# Side-chain changes in an antibody Fv modelled against a MoaD/ThiS family protein

The surface covered by the starting antibody Fv comprised a hydrophobic patch of strands, an adjoining acidic loop and the C-terminal tail of the target, a MoaD/ThiS family protein from Planctomycetia. All structures and binding effects described here were computed, and none was measured.

Target sequence: MINITVEFFGIPRQRTGEAEASVSLGNDQGTLAGLLHQLSRDFIDFGDTCVVDGQLDPLYIANRDGEEFLTDPASTLKDGDRILILSSDAGG

Starting Fv: VH: QVQLVQSGAEVKKPGASVKVSCKASGFTSTDDGMHWVRQAPGQRLEWMGWIHLDYDLPIYDAKFQGRVTITRDTSASTAYMELSSLRSEDTAVYYCARIISGIHTFAVWGQGTLVTVSS VL: DIVMTQSPDSLAVSLGERATINCKSSQSLLAKNHKKNLLAWYQQKPGQPPKLLIYWASTRASGVPDRFSGSGSGTDFTLTISSLQAEDVAVYYCKQDYQLHTFGGGTKVEIK

Predicted complex (target, then binder):
Amino acid sequence: MINITVEFFGIPRQRTGEAEASVSLGNDQGTLAGLLHQLSRDFIDFGDTCVVDGQLDPLYIANRDGEEFLTDPASTLKDGDRILILSSDAGG
Amino acid sequence: QVQLVQSGAEVKKPGASVKVSCKASGFTSTDDGMHWVRQAPGQRLEWMGWIHLDYDLPIYDAKFQGRVTITRDTSASTAYMELSSLRSEDTAVYYCARIISGIHTFAVWGQGTLVTVSS
Amino acid sequence: DIVMTQSPDSLAVSLGERATINCKSSQSLLAKNHKKNLLAWYQQKPGQPPKLLIYWASTRASGVPDRFSGSGSGTDFTLTISSLQAEDVAVYYCKQDYQLHTFGGGTKVEIK
């Protein structure tokens, strides 16, 4: 099991109703795709609007710790990662 | 009248740092991100990173991670890009750019700042 | 990473004739939920910043003359200048906005 903290910003935040969530993934689900799948189960409106074909809609982006973009659905996650989900080009 | 105005040209030696400013005017919101793009002579444009203004979090392209620092001063409507450990291949025109809401691409550009790195 | 490939590298066209510039991406730029291709075209003249011409593959930016049009979907995109004018001499870049931002290599347009 790996434990991920997810922070939501902008529209992702509106669609989850949360500023952040804690997510636990099995070791074989420890990828960006696995995280998005679990978030779609936990937050139906987020899944319906922000996730397409197991990936984030291109208007949104995942970033690890403010340091690394995660664009490949197979990108591996580690226990304790903080994943930010935000608009890829924020605008008002 | 939306506008981005950048600081002037710089000449630097290898190993130094440069900090370029970009002042925004005429924008009705600070929610937009400020992006930085460079263009070396005869080369394509290269996106460097941005700062998301809602939560003051800079995000960098992997090739610049560790050398670039993007910051902002909201009270002055100004963003900054600092590039450290300069090399001759960092000689380029550096641009700031912003989206206009809903377009999802760079609609407003600064005039560019030439940074020359030579020994 | 998404690779953007432009062709040709340079193009010489007579005044009043059609110029056609191609751009190909290594993966689809179609944002399915929005039914929009996240592809933009920019014009850059010497000593100037790029100027936005087309966004969403086919929508002209404000103030851009009708002789500029964009088309294509998915991975293959085209910028067309229907009747080349002297002021259209520039380098043209496509840019993908689907996964961060990547520019094409550019196409220089000159008068023949």

Residues were numbered sequentially along each chain, and those not marked heavy or light belong to the target. Initially, heavy CDR-H2 lay over the patch (target Phe9, Phe69, Leu84 and Leu86), light CDR-L1 met the loop (Val52 to Leu59), and both chains reached Asp89 in the tail. Each variant was built from, and compared with, the reference, meaning the best design up to that point.

## 1. Heavy H52Y

Heavy His52, in CDR-H2, only grazed target Leu86 and Ser87. With H52Y, predicted binding improved, and the variant became the reference.

The tyrosine rested against Phe9, Leu86 and Ser87 and hydrogen-bonded to the Ser87 backbone, so its larger ring probably filled the edge of the patch better. The pose also shifted: heavy Tyr55 reached Arg13 and heavy His104 bonded to Asp89, while heavy Trp50 left Ser88 and Asp89 and light Lys32 lost its salt bridge to Asp53.

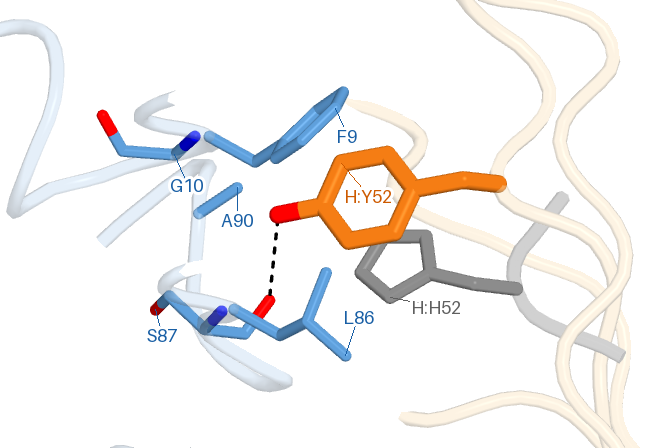
Heavy H52Y near target Phe9, Leu86 and Ser87, with the old side chain in gray, the new one in orange and target residues in blue. Throughout, dashed lines are the polar contacts of just the one model drawn; the text goes by what most predictions agree on, which may be fewer bonds.

## 2. Heavy L57W and H104M, light Q99L

Heavy Leu57 contacted target Phe9 and Leu84, heavy His104 touched Leu59 and bonded to Asp89, and light Gln99 lay against Thr71. Predicted engagement of the target fell far below that of the reference.

No reliable pose emerged. Tryptophan may have crowded the patch, and methionine could not replace the histidine's hydrogen bond, but the effects could not be separated.

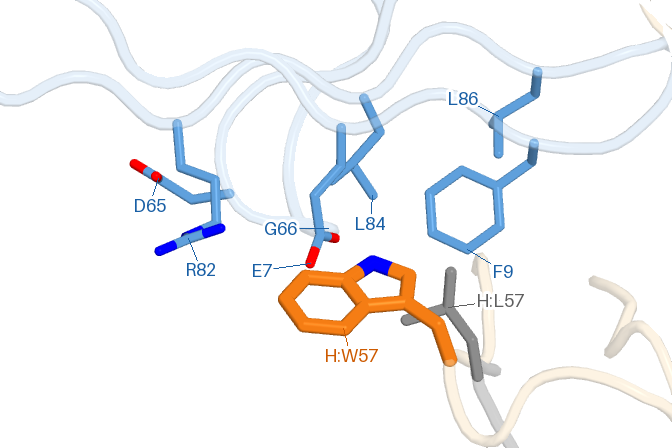
Heavy L57W near target Phe9, Leu84 and Leu86.

## 3. Heavy T30L and Y52R, light H34W

Heavy Thr30 had no lasting contact, heavy Tyr52 lay on target Phe9, Leu86 and Ser87, and light His34 bonded to Asp57 and touched Leu59. Together, the mutations greatly weakened predicted binding.

The complex could not be modelled with confidence. Arginine beside a hydrophobic patch and bulky tryptophan at the acidic loop were both plausible causes.

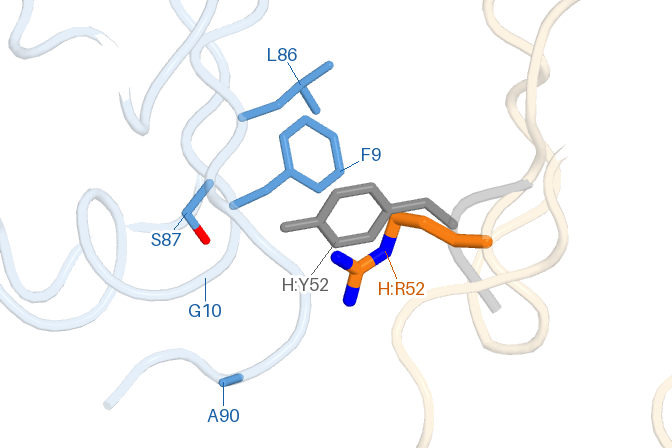
Heavy Y52R near target Phe9, Leu86 and Ser87.

## 4. Heavy D32G, light H101F

Heavy Asp32, in CDR-H1, brushed target Ala90, while light His101, in CDR-L3, had no stable contact in the reference. Grafting on both mutations tightened the modelled grip, and this variant became the reference.

Heavy Gly32 formed a backbone-to-backbone hydrogen bond with Ala90, and light Phe101 and heavy Trp50 both met Ser88. Removing a negative charge near Asp89 may have eased the tail's approach, while the phenyl ring may have supported it.

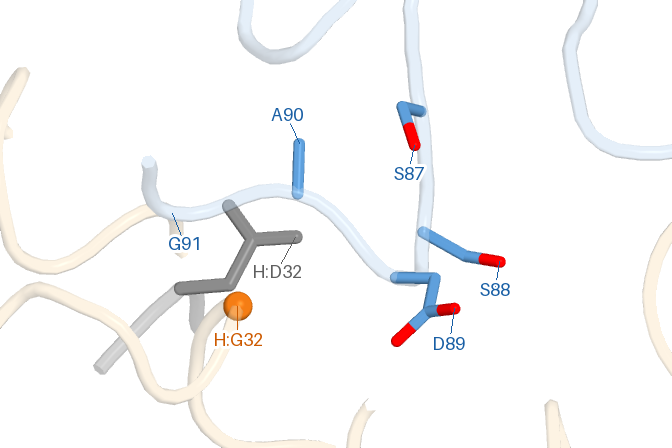
Heavy D32G beside target Asp89, Ala90 and Gly91.

## 5. Heavy H35Y, light A31M and H34Y

Heavy His35 skimmed target Ser88, light Ala31 skimmed Pro58, and light His34 bonded to Asp57 beside Leu59. The variant was predicted to associate far less readily than the reference.

Heavy Tyr35 bonded to the backbone of Ser88 and Ala90, and light Met31 reached Leu59, but light Tyr34 held no contact. Heavy Trp50 lost Leu86, heavy Ile99 lost Ser88 and light Leu38 lost Pro58, suggesting that the larger side chains disturbed the surrounding fit.

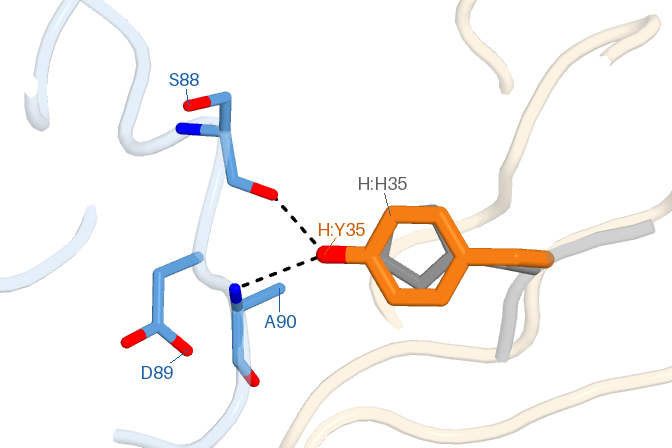
Heavy H35Y beside target Ser88, Asp89 and Ala90.

## 6. Heavy D54P, light N33D

Heavy Asp54 made no persistent contact, whereas light Asn33 touched target Val52 and bonded to Asp57. With these mutations, predicted binding became much worse.

No dependable pose was found. Aspartate in place of the amide would be expected to repel Asp57, although proline might also have distorted CDR-H2.

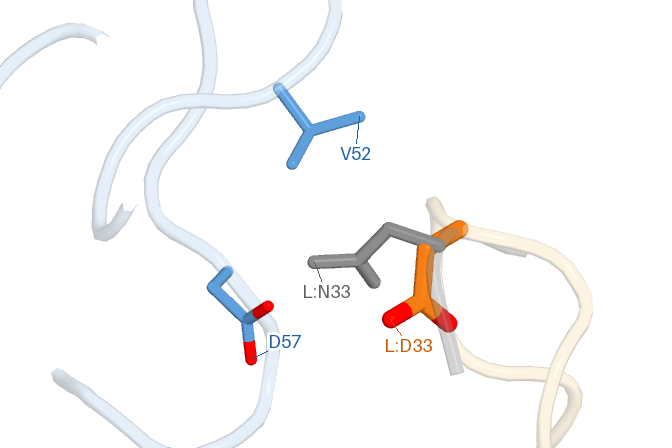
Light N33D near target Val52 and Asp57, with the variant superimposed on the earlier design's pose.

## 7. Light F101N

Light Phe101 rested against target Ser88. The computed effect of F101N was reduced engagement.

Asparagine made no stable contact, and heavy Trp50 and Ile99 also lost Ser88, although heavy Tyr52 gained Ala90. This single mutation favored the ring over a small polar group, possibly because it braced neighboring side chains around the tail.

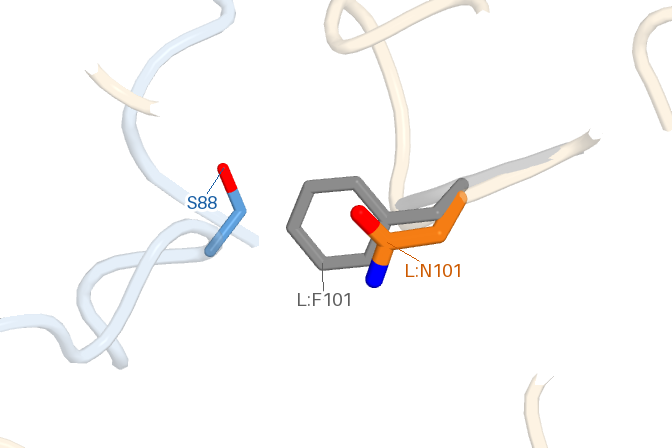
Light F101N near target Ser88.

## 8. Heavy T30L, L57I and S101A

Heavy Thr30 lay clear of the target, heavy Leu57 contacted Phe9, and heavy Ser101 grazed Asp89. The combination weakened predicted binding.

Heavy Leu30 remained out of contact, heavy Ile57 kept Phe9, and heavy Ala101 brushed Ala90. These small differences did not explain the decline.

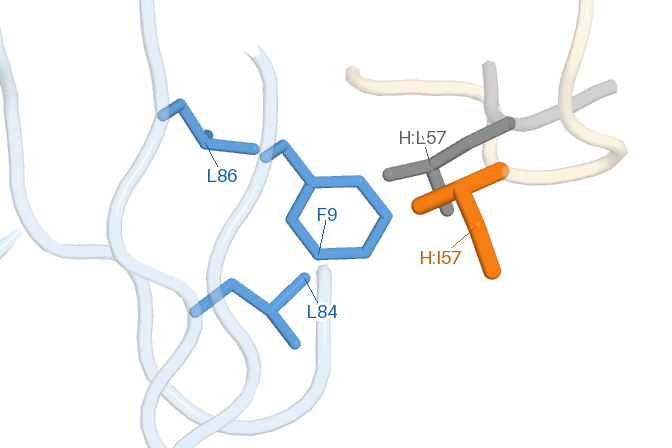
Heavy L57I near target Phe9, Leu84 and Leu86.

## 9. Heavy G32D, L57I and S101I

Heavy Gly32 bonded to the backbone of target Ala90, heavy Leu57 touched Phe9, and heavy Ser101 lightly met Asp89. Introducing the three mutations greatly loosened the modelled grip.

Heavy Asp32 lost the backbone bond, heavy Ile57 retained Phe9, and heavy Ile101 merely skimmed Asp89 through Gly92. Heavy Ile99 also lost Asp89. The restored charge and added bulk may both have disturbed the tail.

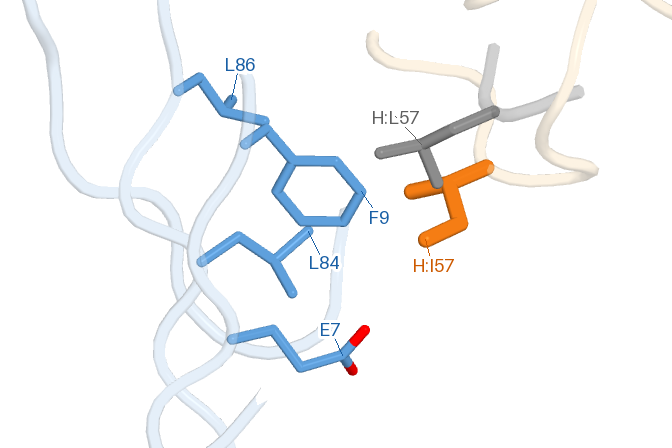
Heavy L57I near target Glu7, Phe9, Leu84 and Leu86.

## 10. Heavy T30H and I59L

Heavy Thr30 had no regular partner, and heavy Ile59 lay on target Phe69 and Leu86. The variant was predicted to associate more readily and became the reference.

Heavy His30 made no lasting contact, while heavy Leu59 added Gly66, perhaps because leucine branches farther from the backbone. Heavy Trp50 gained Ile61, and heavy Tyr55 bonded to the Gly10 backbone. The improvement came despite lost hydrogen bonds from heavy His104 to Asp89 and light Asn33 to Asp57, and the separation of light Phe101 from Ser88.

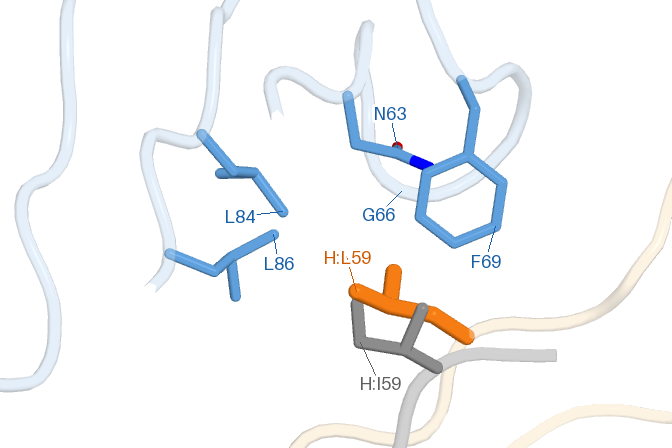
Heavy I59L near target Gly66, Phe69 and Leu86.

## 11. Heavy Y52E and L53F, light N33R

Heavy Tyr52 contacted target Phe9, Leu86 and the Ser87 backbone, heavy Leu53 had no stable contact, and light Asn33 touched only Val52. With these mutations, predicted binding improved, and all three were carried forward.

Light Arg33 bonded to the backbone of Asp48, Thr49 and Val51 and lay against Thr49 and Val52, while light Lys32 regained its salt bridge to Asp53. Neither heavy Glu52 nor heavy Phe53 held the target, and heavy Trp50 lost Ile61. Arginine, a long hydrogen-bond donor suited to exposed carbonyls in an acidic region, was the likeliest contributor, though it was not tested alone. The tyrosine's contacts were evidently dispensable in this setting.

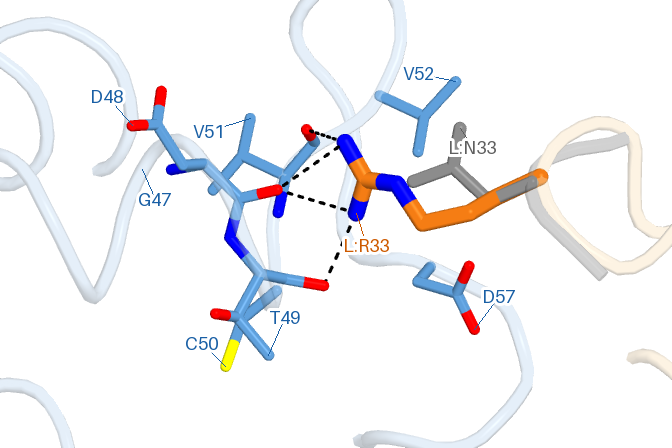
Light N33R beside target Asp48, Thr49, Val51 and Val52.

## 12. Heavy G33R and L59F

Heavy Gly33 bonded through its backbone to target Asp89, and heavy Leu59 touched Asn63, Gly66, Phe69 and Leu86. Predicted engagement was reduced relative to the reference.

Heavy Arg33 bonded to the Ser87 and Ser88 backbone and lay along Asp89 and Ala90, while heavy Phe59 exchanged Gly66 for Leu84. However, heavy Leu57 lost Leu84 and heavy Tyr55 lost its Gly10 bond, so the added bulk may have displaced CDR-H2.

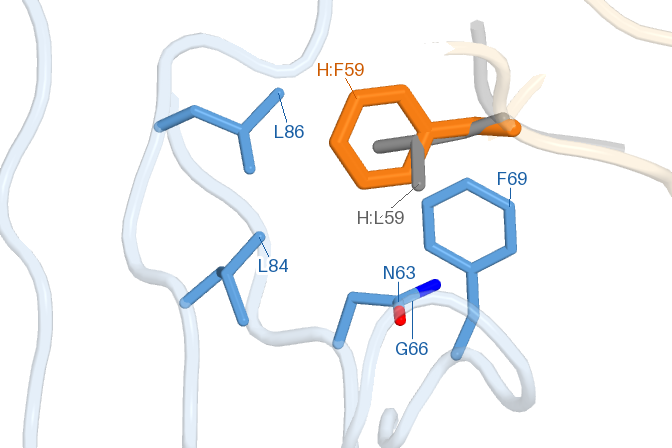
Heavy L59F near target Asn63, Gly66, Phe69, Leu84 and Leu86.

## 13. Heavy W50L and L57V

Heavy Trp50 spanned target Phe69, Leu86 and Asp89, and heavy Leu57 met Phe9 and Leu84. The pair of mutations weakened modelled binding.

Heavy Leu50 held no contact, heavy Val57 kept only Phe9, and the bond from heavy Tyr55 to Gly10 disappeared. The smaller side chains probably left the patch underfilled.

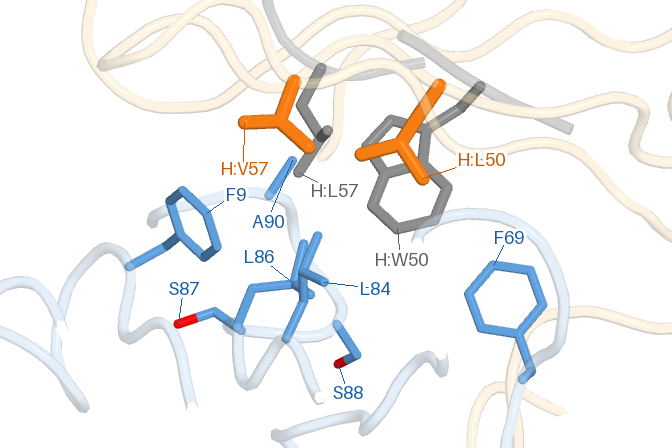
Heavy W50L and L57V near target Phe9, Phe69, Leu84 and Leu86.

## 14. Heavy L59I, light D97H

Heavy Leu59 contacted target Asn63, Gly66, Phe69 and Leu86, whereas light Asp97 had no steady partner on the target. Adding both mutations loosened the predicted grip considerably.

Heavy Ile59 retained only Phe69 and Leu86, and light Lys32 lost its salt bridge to Asp53. The result agreed with a preference for leucine, but light His97, although out of contact, may have altered the light-chain loops.

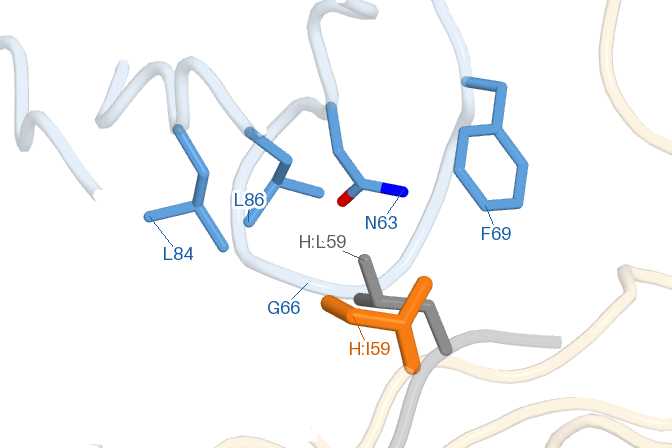
Heavy L59I near target Asn63, Gly66, Phe69 and Leu86.

## 15. Heavy G32T

Heavy Gly32 by now only brushed target Asp89. The variant was predicted to associate about as readily as the reference, which was retained.

The threonine bonded to the backbone of Ala90 and Gly92 and touched Gly91, and heavy Ser101 also bonded to Gly92. These contacts brought no clear gain, perhaps because ordering a flexible tail offset their value.

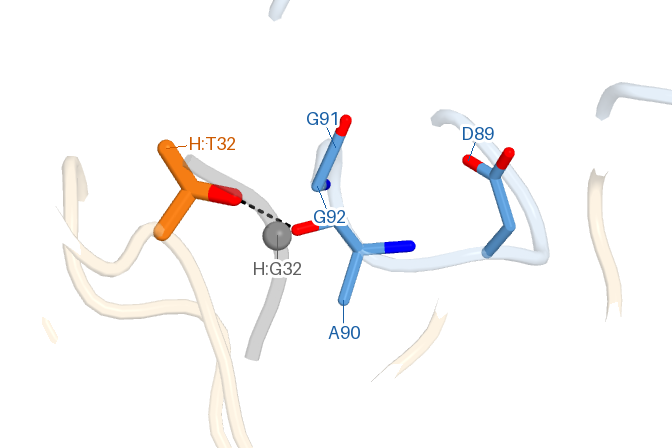
Heavy G32T beside target Ala90, Gly91 and Gly92.

## The best design

Variant 11 was best overall, with a confidently modelled interface and far better predicted binding than the start. It carried heavy T30H, D32G, H52E, L53F and I59L, and light N33R and H101F.

Final Fv: VH: QVQLVQSGAEVKKPGASVKVSCKASGFTSHDGGMHWVRQAPGQRLEWMGWIEFDYDLPLYDAKFQGRVTITRDTSASTAYMELSSLRSEDTAVYYCARIISGIHTFAVWGQGTLVTVSS VL: DIVMTQSPDSLAVSLGERATINCKSSQSLLAKRHKKNLLAWYQQKPGQPPKLLIYWASTRASGVPDRFSGSGSGTDFTLTISSLQAEDVAVYYCKQDYQLFTFGGGTKVEIK

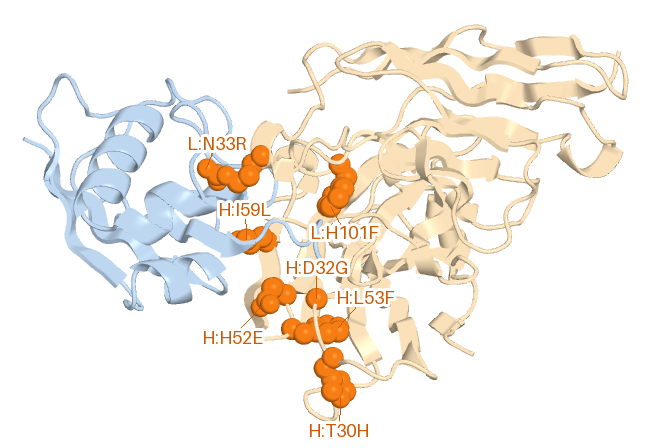
The whole final complex, with the target in pale blue, the Fv in pale orange and side chains that differ from the start as orange spheres.

## What the predictions favored

On the target's hydrophobic patch, the predictions favored closely fitted nonpolar side chains: tryptophan at heavy 50, tyrosine at heavy 55 and leucine at heavy 57 and 59. Heavy Trp47 and light Leu100 completed the cover of Phe69. Along the acidic loop and the adjacent helix, they favored positive charge and hydrogen-bond donors, with light Lys32 at Asp53, light Arg33 at the backbone carbonyls and light His34 at Asp57. At the tail, heavy Gly33 and His35 held Asp89, heavy 32 accepted glycine or threonine, and light 101 preferred phenylalanine to asparagine.

Most mutations were tested in groups, so the cautions were tentative. The predictions disfavored aspartate at light 33 or heavy 32, large aromatics at light 34, and larger, smaller or beta-branched replacements for the two heavy-chain leucines. New hydrogen bonds to the tail offered no predicted benefit in themselves, particularly when established packing was lost.